Molecular recognition of dynein regulatory complex subunit 2 by a helical minibinder

The site on dynein regulatory complex subunit 2 from Platyhelminthes posed a problem of mixed chemistry. Its largely helical surface interleaved aliphatic and aromatic side chains with acids and bases. A partner had to cover the nonpolar groups while leaving the charged ones either paired or in water. The starting binder was a 66-residue minibinder that approached this surface with two helices.

Target sequence: MAKKKLKNMTEAEKAARLEQQRLAALAAAKKKEDLLHLYLKNKLEKEEQITKINTLKLNHQWRMLLRKAKSKEVKNDLQILKSTFDRIKDRKENILKTLNKELEQSEEQYMMSMRNHLHNLDLLVG

Starting binder: SEEEKIEILSDAAMIKDIADEMIAKKEERLKENGGDDSEEILEDIELIREFADIFMEWFESELKAA

Folding the sequences together gives this model.
Amino acid sequence: MAKKKLKNMTEAEKAARLEQQRLAALAAAKKKEDLLHLYLKNKLEKEEQITKINTLKLNHQWRMLLRKAKSKEVKNDLQILKSTFDRIKDRKENILKTLNKELEQSEEQYMMSMRNHLHNLDLLVG
Amino acid sequence: SEEEKIEILSDAAMIKDIADEMIAKKEERLKENGGDDSEEILEDIELIREFADIFMEWFESELKAA
């Protein structure tokens, strides 16, 4: 544990220490943001798995109900409902793909920013 | 999120409205025809209701995941 020898610090040493503390605070804030991104990513993956299971159940029930349909009119009605549902499902899947892509891009931007800060810090320390 | 839940509820309402409209048209035919023709129409109405219930179940599961 380093003892406090701050009383002998020059103004240049005080400025460097403040900048290091500022960079550490920025890194801590980014770590919290990264944990939030990981949580959201895991939540999106969970939703994807649940939707896949529910869709398999629905497709099975759809096939069962279509076998019960005797008239051409009701088969057409059921197909209209299924088509409407499929359009809704496809729209949701596209939204999820877009959100996952935005999370991946945010992670890449964070990694690029962190590398730049570490590079700049190395230049200062020399 | 709340925006996602509102959108899911709106989508569920649209599917239910379409199914209810199909059922209403078939109920009008029941009143016009009467007699034994109505057994087939009633079966068709029940199938549409069962299918709508399956979709509502799917939307409910999506609400829980949101």
């Amino acid at each position: 544990m380093a003892k406090k020898k701050l009383k002998n610090m020059t103004e240049a040493e005080k400025a460097a220490r403040l900048e290091q503390q500022r960079l550490a605070a920025l890194a801590a804030a980014k770590k919290k943001e990264d944990l939030l991104h990981l949580y959201l990513k895991n939540k999106l993956e969970k939703e994807e798995q649940i939707t896949k299971i529910n869709t398999l159940k629905l497709n099975h029930q759809w096939r069962m109900l279509l076998r019960k349909a005797k008239s051409k009119e009701v088969k057409n009605d059921l197909q209209i409902l299924k088509s409407t549902f499929d359009r809704i499902k496809d729209r949701k899947e596209n939204i999820l793909k877009t959100l996952n892509k935005e999370l991946e891009q945010s992670e890449e931007q964070y990694m690029m920013s962190m590398r730049n800060h570490l590079h700049n810090l190395d230049l200062l320390v020399g | 999120s709340e925006e996602e839940k509102i959108e899911i509820l709106s989508d569920a309402a649209m599917i239910k409205d379409i199914a209810d409209e199909m059922i209403a048209k078939k109920e009008e035919r029941l009143k016009e025809n009467g007699g034994d023709d109505s057994e087939e129409i009633l079966e068709d109405i029940e199938l549409i209701r069962e299918f709508a219930d399956i979709f509502m179940e799917w939307f409910e599961s999506e609400l829980k995941a949101a």

All structures and effects described here came from computation, and none was measured by experiment. Each design was made from, and compared with, the best design up to that point, called the baseline.

1. Swapped into the starting binder, p.Glu62Ile was predicted not to alter binding appreciably. Glu62, on the binder's second helix, had formed a hydrogen bond with target Thr51 and a salt bridge with target Lys92. Isoleucine could form neither but packed against Thr51, while binder Asp11 took up pairing with Lys92. These replacements may have offset the loss. The baseline was unchanged.

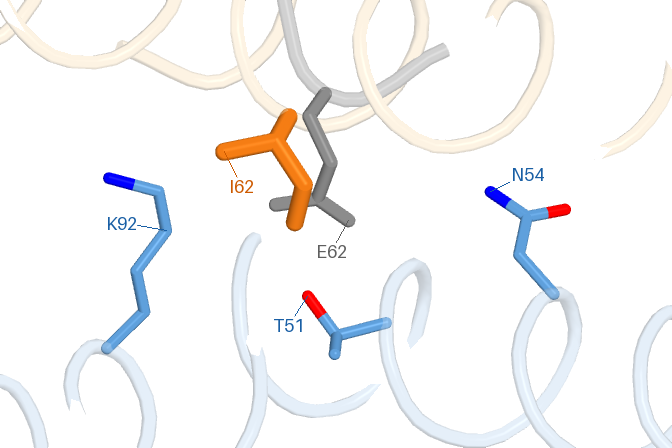
Close-up of p.Glu62Ile with target Thr51, Asn54 and Lys92; in the close-ups the old side chain is gray, the new one orange and the target's residues blue. These views use one predicted model apiece and draw its polar contacts as dashes; the text goes by what most predictions agree on, which may be fewer bonds.

2. For p.Ala19Leu/p.Ala65Val, the predicted effect on binding was strongly unfavorable, and no reliable complex could be modelled. Ala19, on the binder's first helix, had rested against target Leu81, while binder Ala65 had only grazed target Lys43, Glu47 and Ile50. Leucine may have been too large for position 19, and β-branched valine is a poor helix former, but the two effects could not be separated. Both substitutions were dropped.

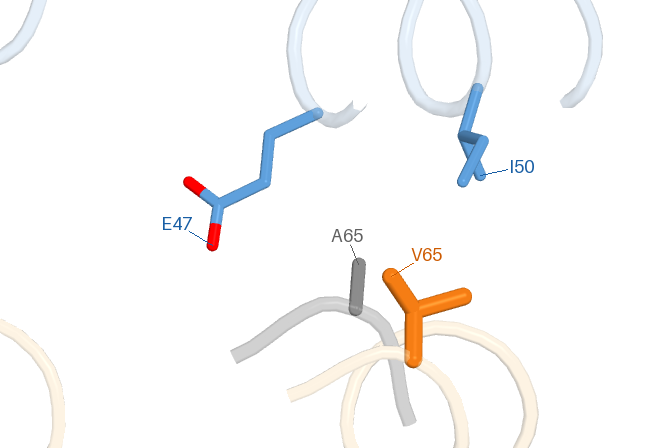
Close-up of p.Ala65Val, laid onto the earlier design's pose, with target Glu47 and Ile50.

3. The mutant p.Glu7Trp/p.Ala65Leu was classed as affinity-neutral in the prediction. Binder position 7 exchanged a salt bridge with target Arg91 for packing on target Ile95, and the binder's new Leu65 reached far enough to pack on target Glu47 and Ile50. Added nonpolar contact may have balanced the lost ion pair. The design was not retained, although it showed that position 65 had room for a larger residue.

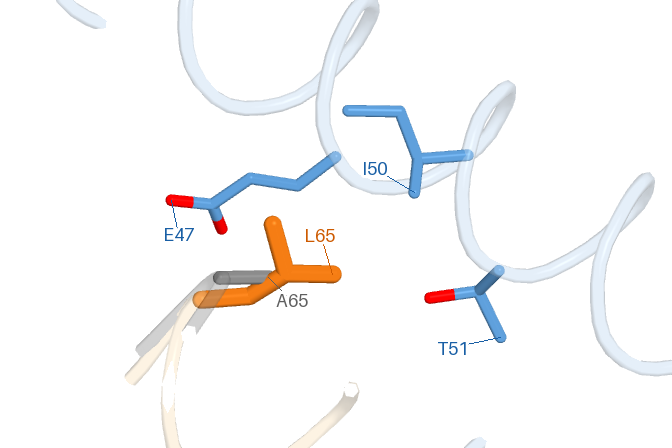
Close-up of p.Ala65Leu with target Glu47, Ile50 and Thr51.

4. The computed effect of p.Met14Glu on binding was favorable. Met14, on the binder's first helix, had packed on target Ile88, whereas glutamate formed a salt bridge with target Arg87. An acid plausibly suited this basic stretch of the target better than a flexible nonpolar chain did. Binder Trp58 also gained a hydrogen bond to target Thr55, though that bond had appeared in design 3 without net benefit. This design became the baseline.

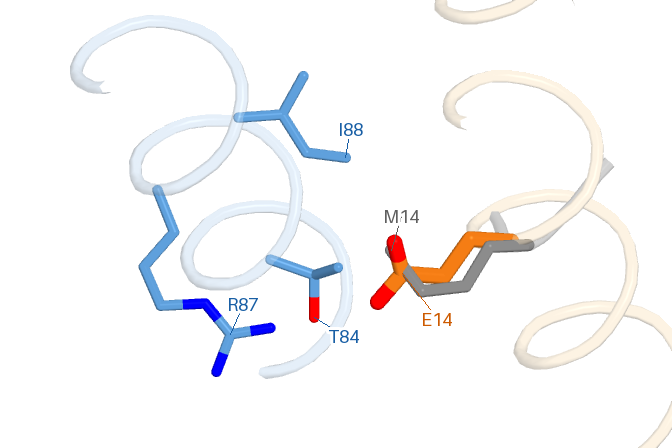
Close-up of p.Met14Glu with target Thr84, Arg87 and Ile88.

5. Introduced into that baseline, p.Met22Leu/p.Lys26Tyr/p.Ala65Leu was predicted to boost binding. Binder Leu22 kept methionine's contacts with target Asp77 and Leu81 but no longer reached Ile80. Binder Tyr26 gave up lysine's salt bridges with target Glu73 and Asp77, instead packing on Val74 and hydrogen bonding to Asp77, and the neighboring binder Lys25 took over both acids. Binder Leu65 again packed on target Glu47 and Ile50. The gain may have come from adding nonpolar contact while keeping the acids paired, but no single substitution could be credited. All three were carried forward.

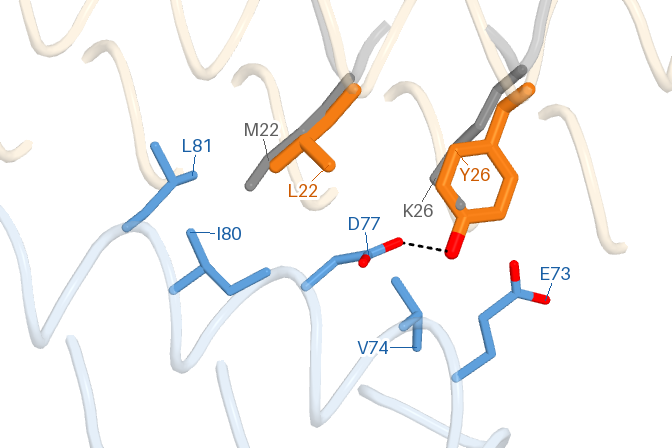
Close-up of p.Met22Leu and p.Lys26Tyr with target Glu73, Val74, Asp77, Ile80 and Leu81.

6. For p.Glu14Arg/p.Ser61Leu/p.Leu65Ala, the modelled effect was unfavorable for binding. Binder position 14 lost its salt bridge with target Arg87 and placed a positive charge near target Arg91. Binder Leu61 packed on target Asn54, where serine had made a hydrogen bond, and the shortened residue 65 only brushed target Ile50. Charge repulsion, the lost hydrogen bond and thinner packing could each have contributed. The baseline stood.

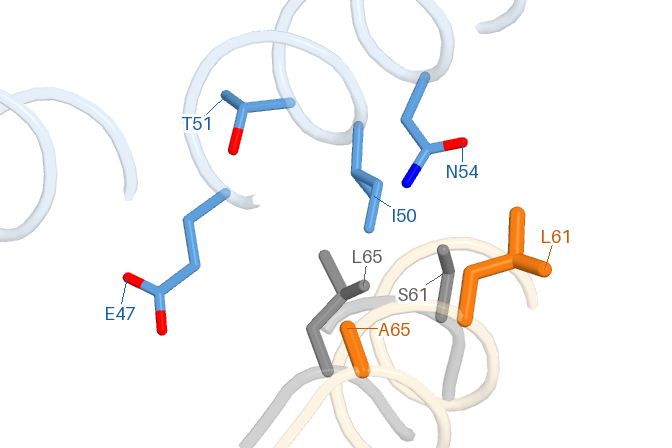
Close-up of p.Leu65Ala and p.Ser61Leu with target Glu47, Ile50, Thr51 and Asn54.

7. The mutant p.Glu43His/p.Phe55Leu was predicted to be affinity-enhancing. On the binder's second helix, position 43 traded a salt bridge with target Lys70 for a hydrogen bond to the backbone of target Lys68. Binder Leu55 retained phenylalanine's packing on target Leu58 and Phe85 but lost Leu81 and Lys82. Binder Phe59 gained contact with Phe85, while binder Leu47 and Ile54 lost some of their packing. The smaller side chain may have let the helix settle differently, although the contacts did not clearly explain the gain or assign it to either substitution. The pair entered the baseline.

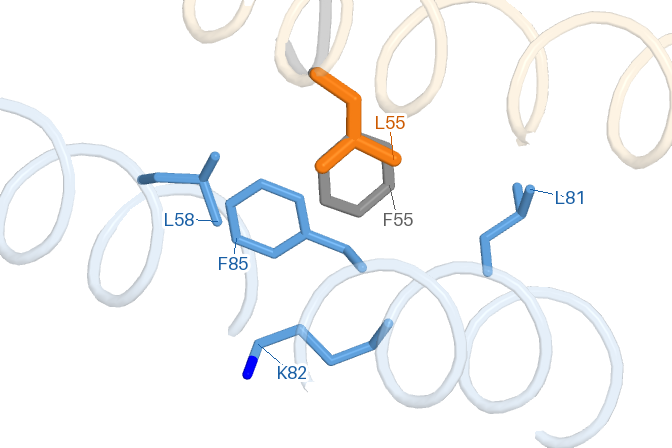
Close-up of p.Phe55Leu with target Leu58, Leu81, Lys82 and Phe85.

8. The prediction for p.Asp11Ile gave its effect on binding as unfavorable. Binder Asp11 had both packed on target Ile88 and formed a salt bridge with target Arg91, and isoleucine preserved only the packing. Binder Phe59 also lost contact with Ile88. New salt bridges from binder Glu4 and Glu62 to target Lys92 did not make up the difference, which suggested that the carboxylate beside Arg91 was worth more than extra hydrophobicity. Asp11 was kept.

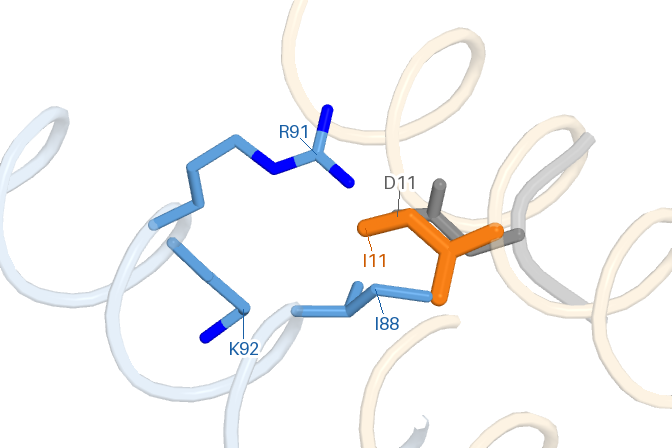
Close-up of p.Asp11Ile with target Ile88, Arg91 and Lys92.

9. Swapped into the baseline, p.Arg29Glu/p.Ile54Glu was predicted to impair binding severely, and no dependable pose emerged. Binder Arg29 had paired with target Glu73, and binder Ile54 had packed on target Leu58 and Gln61. One substitution would have set an acid beside an acid, and the other would have brought a charge into a largely nonpolar contact. This design alone could not distinguish the two liabilities, and it was discarded.

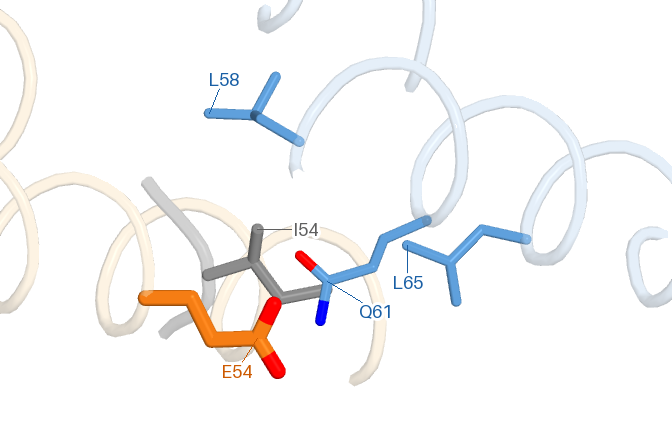
Close-up of p.Ile54Glu, laid onto the earlier design's pose, with target Leu58, Gln61 and Leu65.

10. For p.Arg29Glu/p.Phe51Tyr/p.Ile54Glu, the computed effect was strongly unfavorable for binding, again without a credible complex. Binder Phe51 had lain among target Trp62, Leu65, Leu78, Leu81 and Lys82, at the nonpolar center of the site. Because the two glutamates had produced a large loss without it, the tyrosine could not be judged here, except that it offered no rescue. The baseline was unchanged.

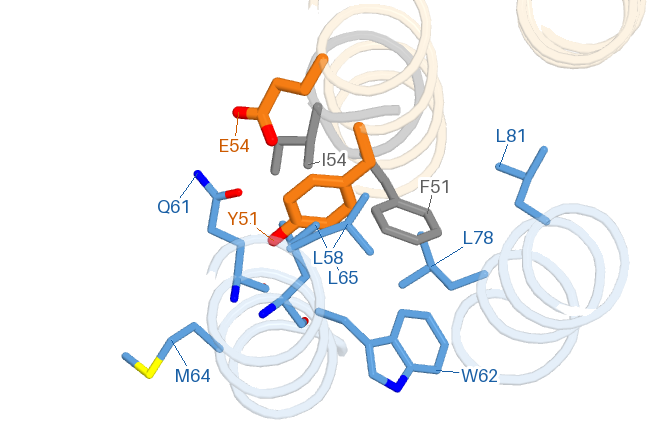
Close-up of p.Phe51Tyr and p.Ile54Glu, laid onto the earlier design's pose, with target Leu58, Gln61, Trp62, Met64, Leu65, Leu78 and Leu81.

11. The single mutant p.Arg29Glu was classed as affinity-neutral by the calculation. The binder's salt bridge with target Glu73 gave way to a close approach of like charges, at little apparent cost. The pair lay toward one end of the interface, where water probably screened it. This shifted suspicion for designs 9 and 10 toward binder position 54. Arg29 remained in the baseline.

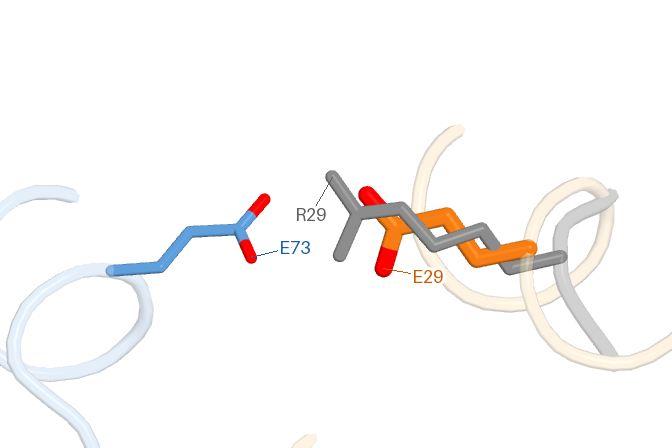
Close-up of p.Arg29Glu with target Glu73.

12. The predicted effect of p.Leu47Ala on binding was unfavorable. Binder Leu47 had packed against target Lys68 and Ala69, where the target's helix gave way to a loop. Alanine lost those contacts and made only glancing ones with target Leu65 and Leu78. A methyl group was probably too short to fill this corner, and leucine was kept.

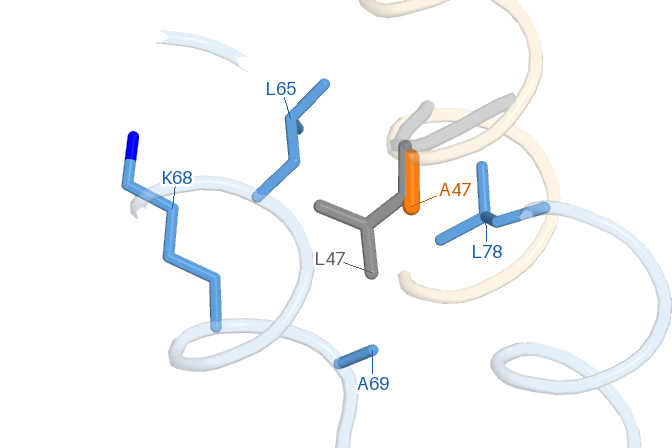
Close-up of p.Leu47Ala with target Leu65, Lys68, Ala69 and Leu78.

13. Placed in the baseline, p.Leu9Arg was predicted to leave binding essentially unaltered. Neither leucine nor arginine at this position on the binder's first helix made persistent contact with the target, which probably explained why so large a chemical change mattered so little. It was not adopted.

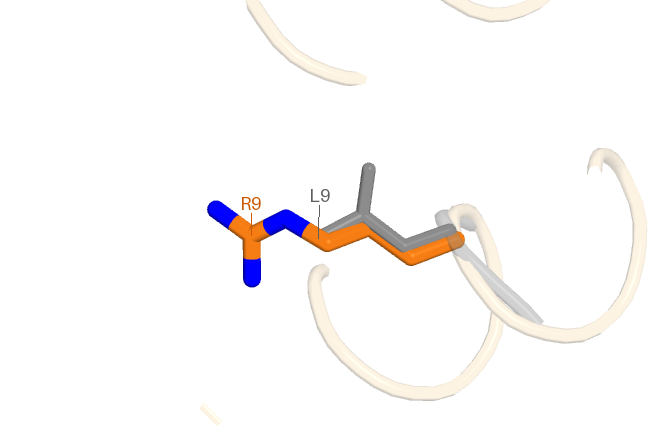
Close-up of p.Leu9Arg, with no target residue near enough to be drawn.

14. For p.Ile18Leu/p.Ile48Tyr, the modelled effect on binding was strongly unfavorable. Binder Leu18 packed on target Leu81 and Thr84, as isoleucine had. Binder Tyr48 left isoleucine's partner, target Val74, to pack on Asp77 and Leu78 and hydrogen bond to Asp77. These contacts did not in themselves explain the large loss. Crowding by the aromatic ring was a plausible cause, but the altered branching at position 18 could not be excluded. Both isoleucines stayed.

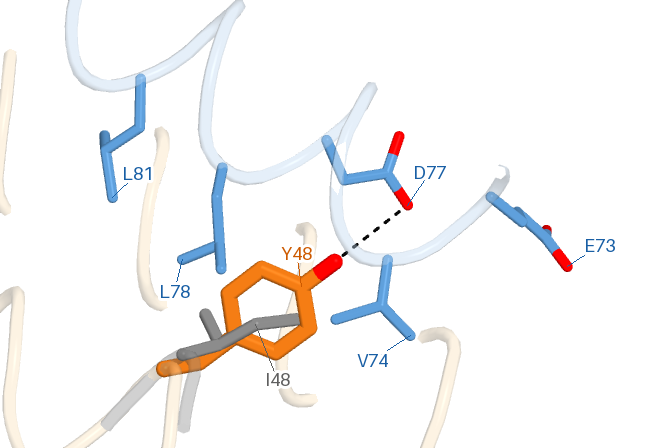
Close-up of p.Ile48Tyr with target Glu73, Val74, Asp77, Leu78 and Leu81.

15. The single mutant p.Ile54Glu was predicted to be strongly affinity-reducing. Where binder Ile54 had packed on target Leu58 and Gln61, glutamate made only marginal contact with Gln61, and binder Glu62 lost its packing on target Thr51. The likely costs were the lost nonpolar contact and the partial desolvation of an unpaired carboxylate. This substitution was enough to account for a large loss in designs 9 and 10, and it was rejected.

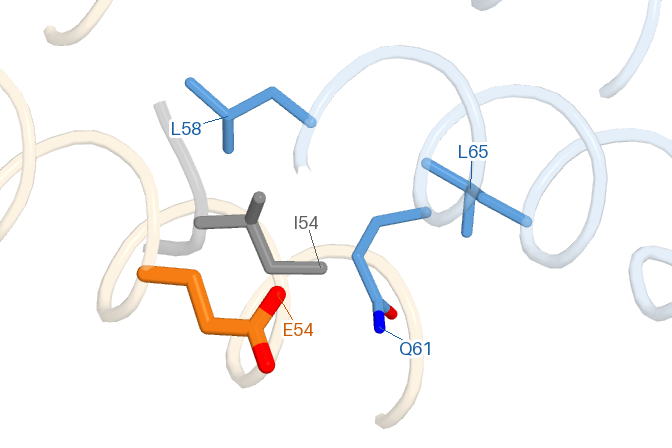
Close-up of p.Ile54Glu with target Leu58, Gln61 and Leu65.

16. The prediction for p.Glu4Arg/p.Phe51Tyr gave its effect on binding as essentially null. Binder position 4, previously without a lasting contact, formed a salt bridge with target Glu47. Binder Tyr51 kept all of phenylalanine's partners, although binder Ile54 and Leu55 both lost their packing on target Leu58. The hydroxyl therefore seemed to be accommodated, but the new ion pair may have masked a cost. The baseline was retained.

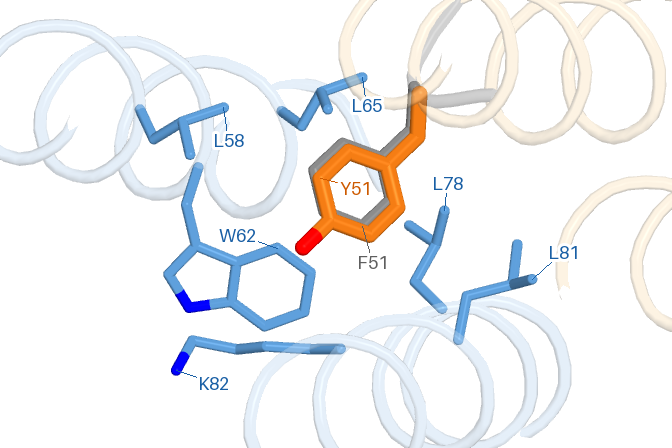
Close-up of p.Phe51Tyr with target Leu58, Trp62, Leu65, Leu78, Leu81 and Lys82.

17. Swapped into the baseline, p.Ile15Val/p.Ile18Gln was not expected to alter binding appreciably. Binder Ile15 had packed on target Thr84, Phe85 and Ile88, whereas the shorter valine only skimmed Leu81, Thr84 and Ile88. Binder Gln18 kept the packing on Leu81 and replaced a nonpolar contact with Thr84 by a hydrogen bond. That bond may have compensated for looser packing, or both positions may simply have been tolerant. Neither substitution was carried forward.

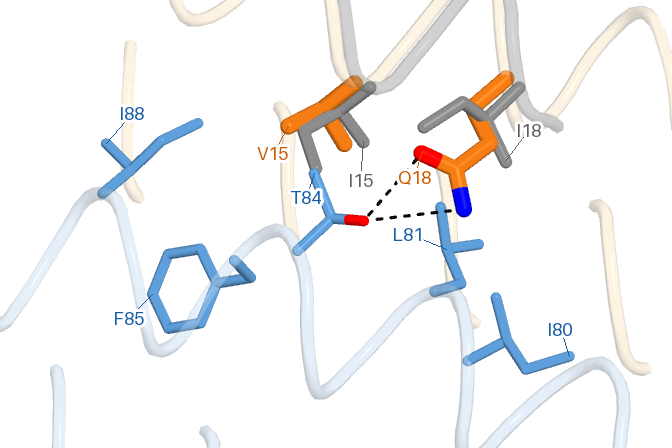
Close-up of p.Ile18Gln and p.Ile15Val with target Ile80, Leu81, Thr84, Phe85 and Ile88.

18. For p.Glu50Gln, the computed effect was neutral for binding. The amide preserved the binder's packing on target Leu65 but lost the salt bridge with target Lys68. That ion pair apparently contributed little, perhaps because water competed for both charges. The baseline kept Glu50.

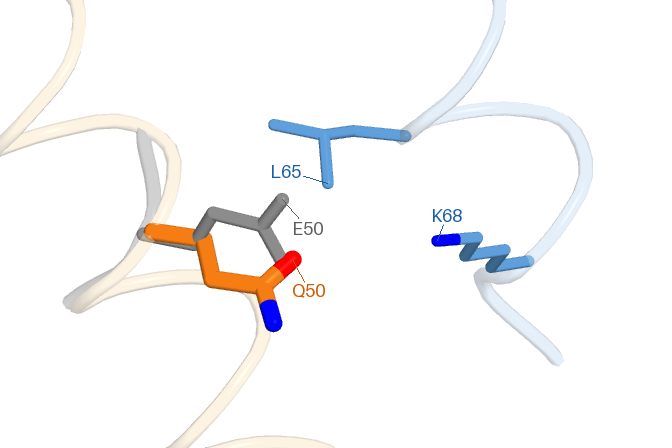
Close-up of p.Glu50Gln with target Leu65 and Lys68.

The best design overall was design 7, which differed from the start by p.Met14Glu/p.Met22Leu/p.Lys26Tyr/p.Glu43His/p.Phe55Leu/p.Ala65Leu. It was predicted to bind far better than the starting binder, and its interface was modelled with confidence.

Final binder: SEEEKIEILSDAAEIKDIADELIAKYEERLKENGGDDSEEILHDIELIREFADILMEWFESELKLA

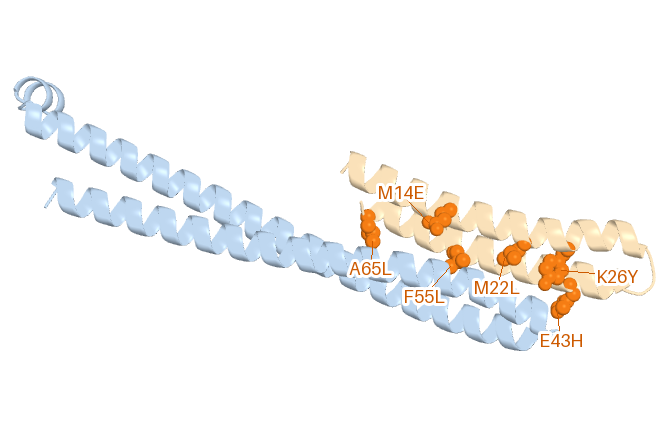
The whole final complex, with the target pale blue, the binder pale orange and the side chains that differ from the start shown as orange spheres.

The predictions favored a continuous nonpolar face on the binder's second helix. Ile54 against target Leu58 and Gln61, and Leu47 against target Lys68 and Ala69, had the clearest support from single substitutions. Between them, binder position 51 held an aromatic ring among target Trp62, Leu65, Leu78 and Leu81. Binder Leu55, Trp58 and Phe59 covered target Phe85, while first-helix Ile15, Ile18, Ala19 and Leu22 lined the stretch from target Asp77 to Ile88. Leu22, Tyr26, His43, Leu55 and Leu65 of the binder were favored only as members of combinations.

Charge mattered selectively. The predictions favored acids at binder positions 11 and 14, facing target Arg91 and Arg87, although the Glu14 salt bridge was not among the contacts seen in the final model. The ion pairs at binder positions 29, 50 and 62 could each be given up with little predicted change, and position 9 accepted a charge away from the target. The predictions argued most clearly against an acid at binder position 54, truncation at 47 and a nonpolar replacement at 11. With less certainty, since these were tried only in combination, they also argued against a base at 14 and added bulk at 19 or 48.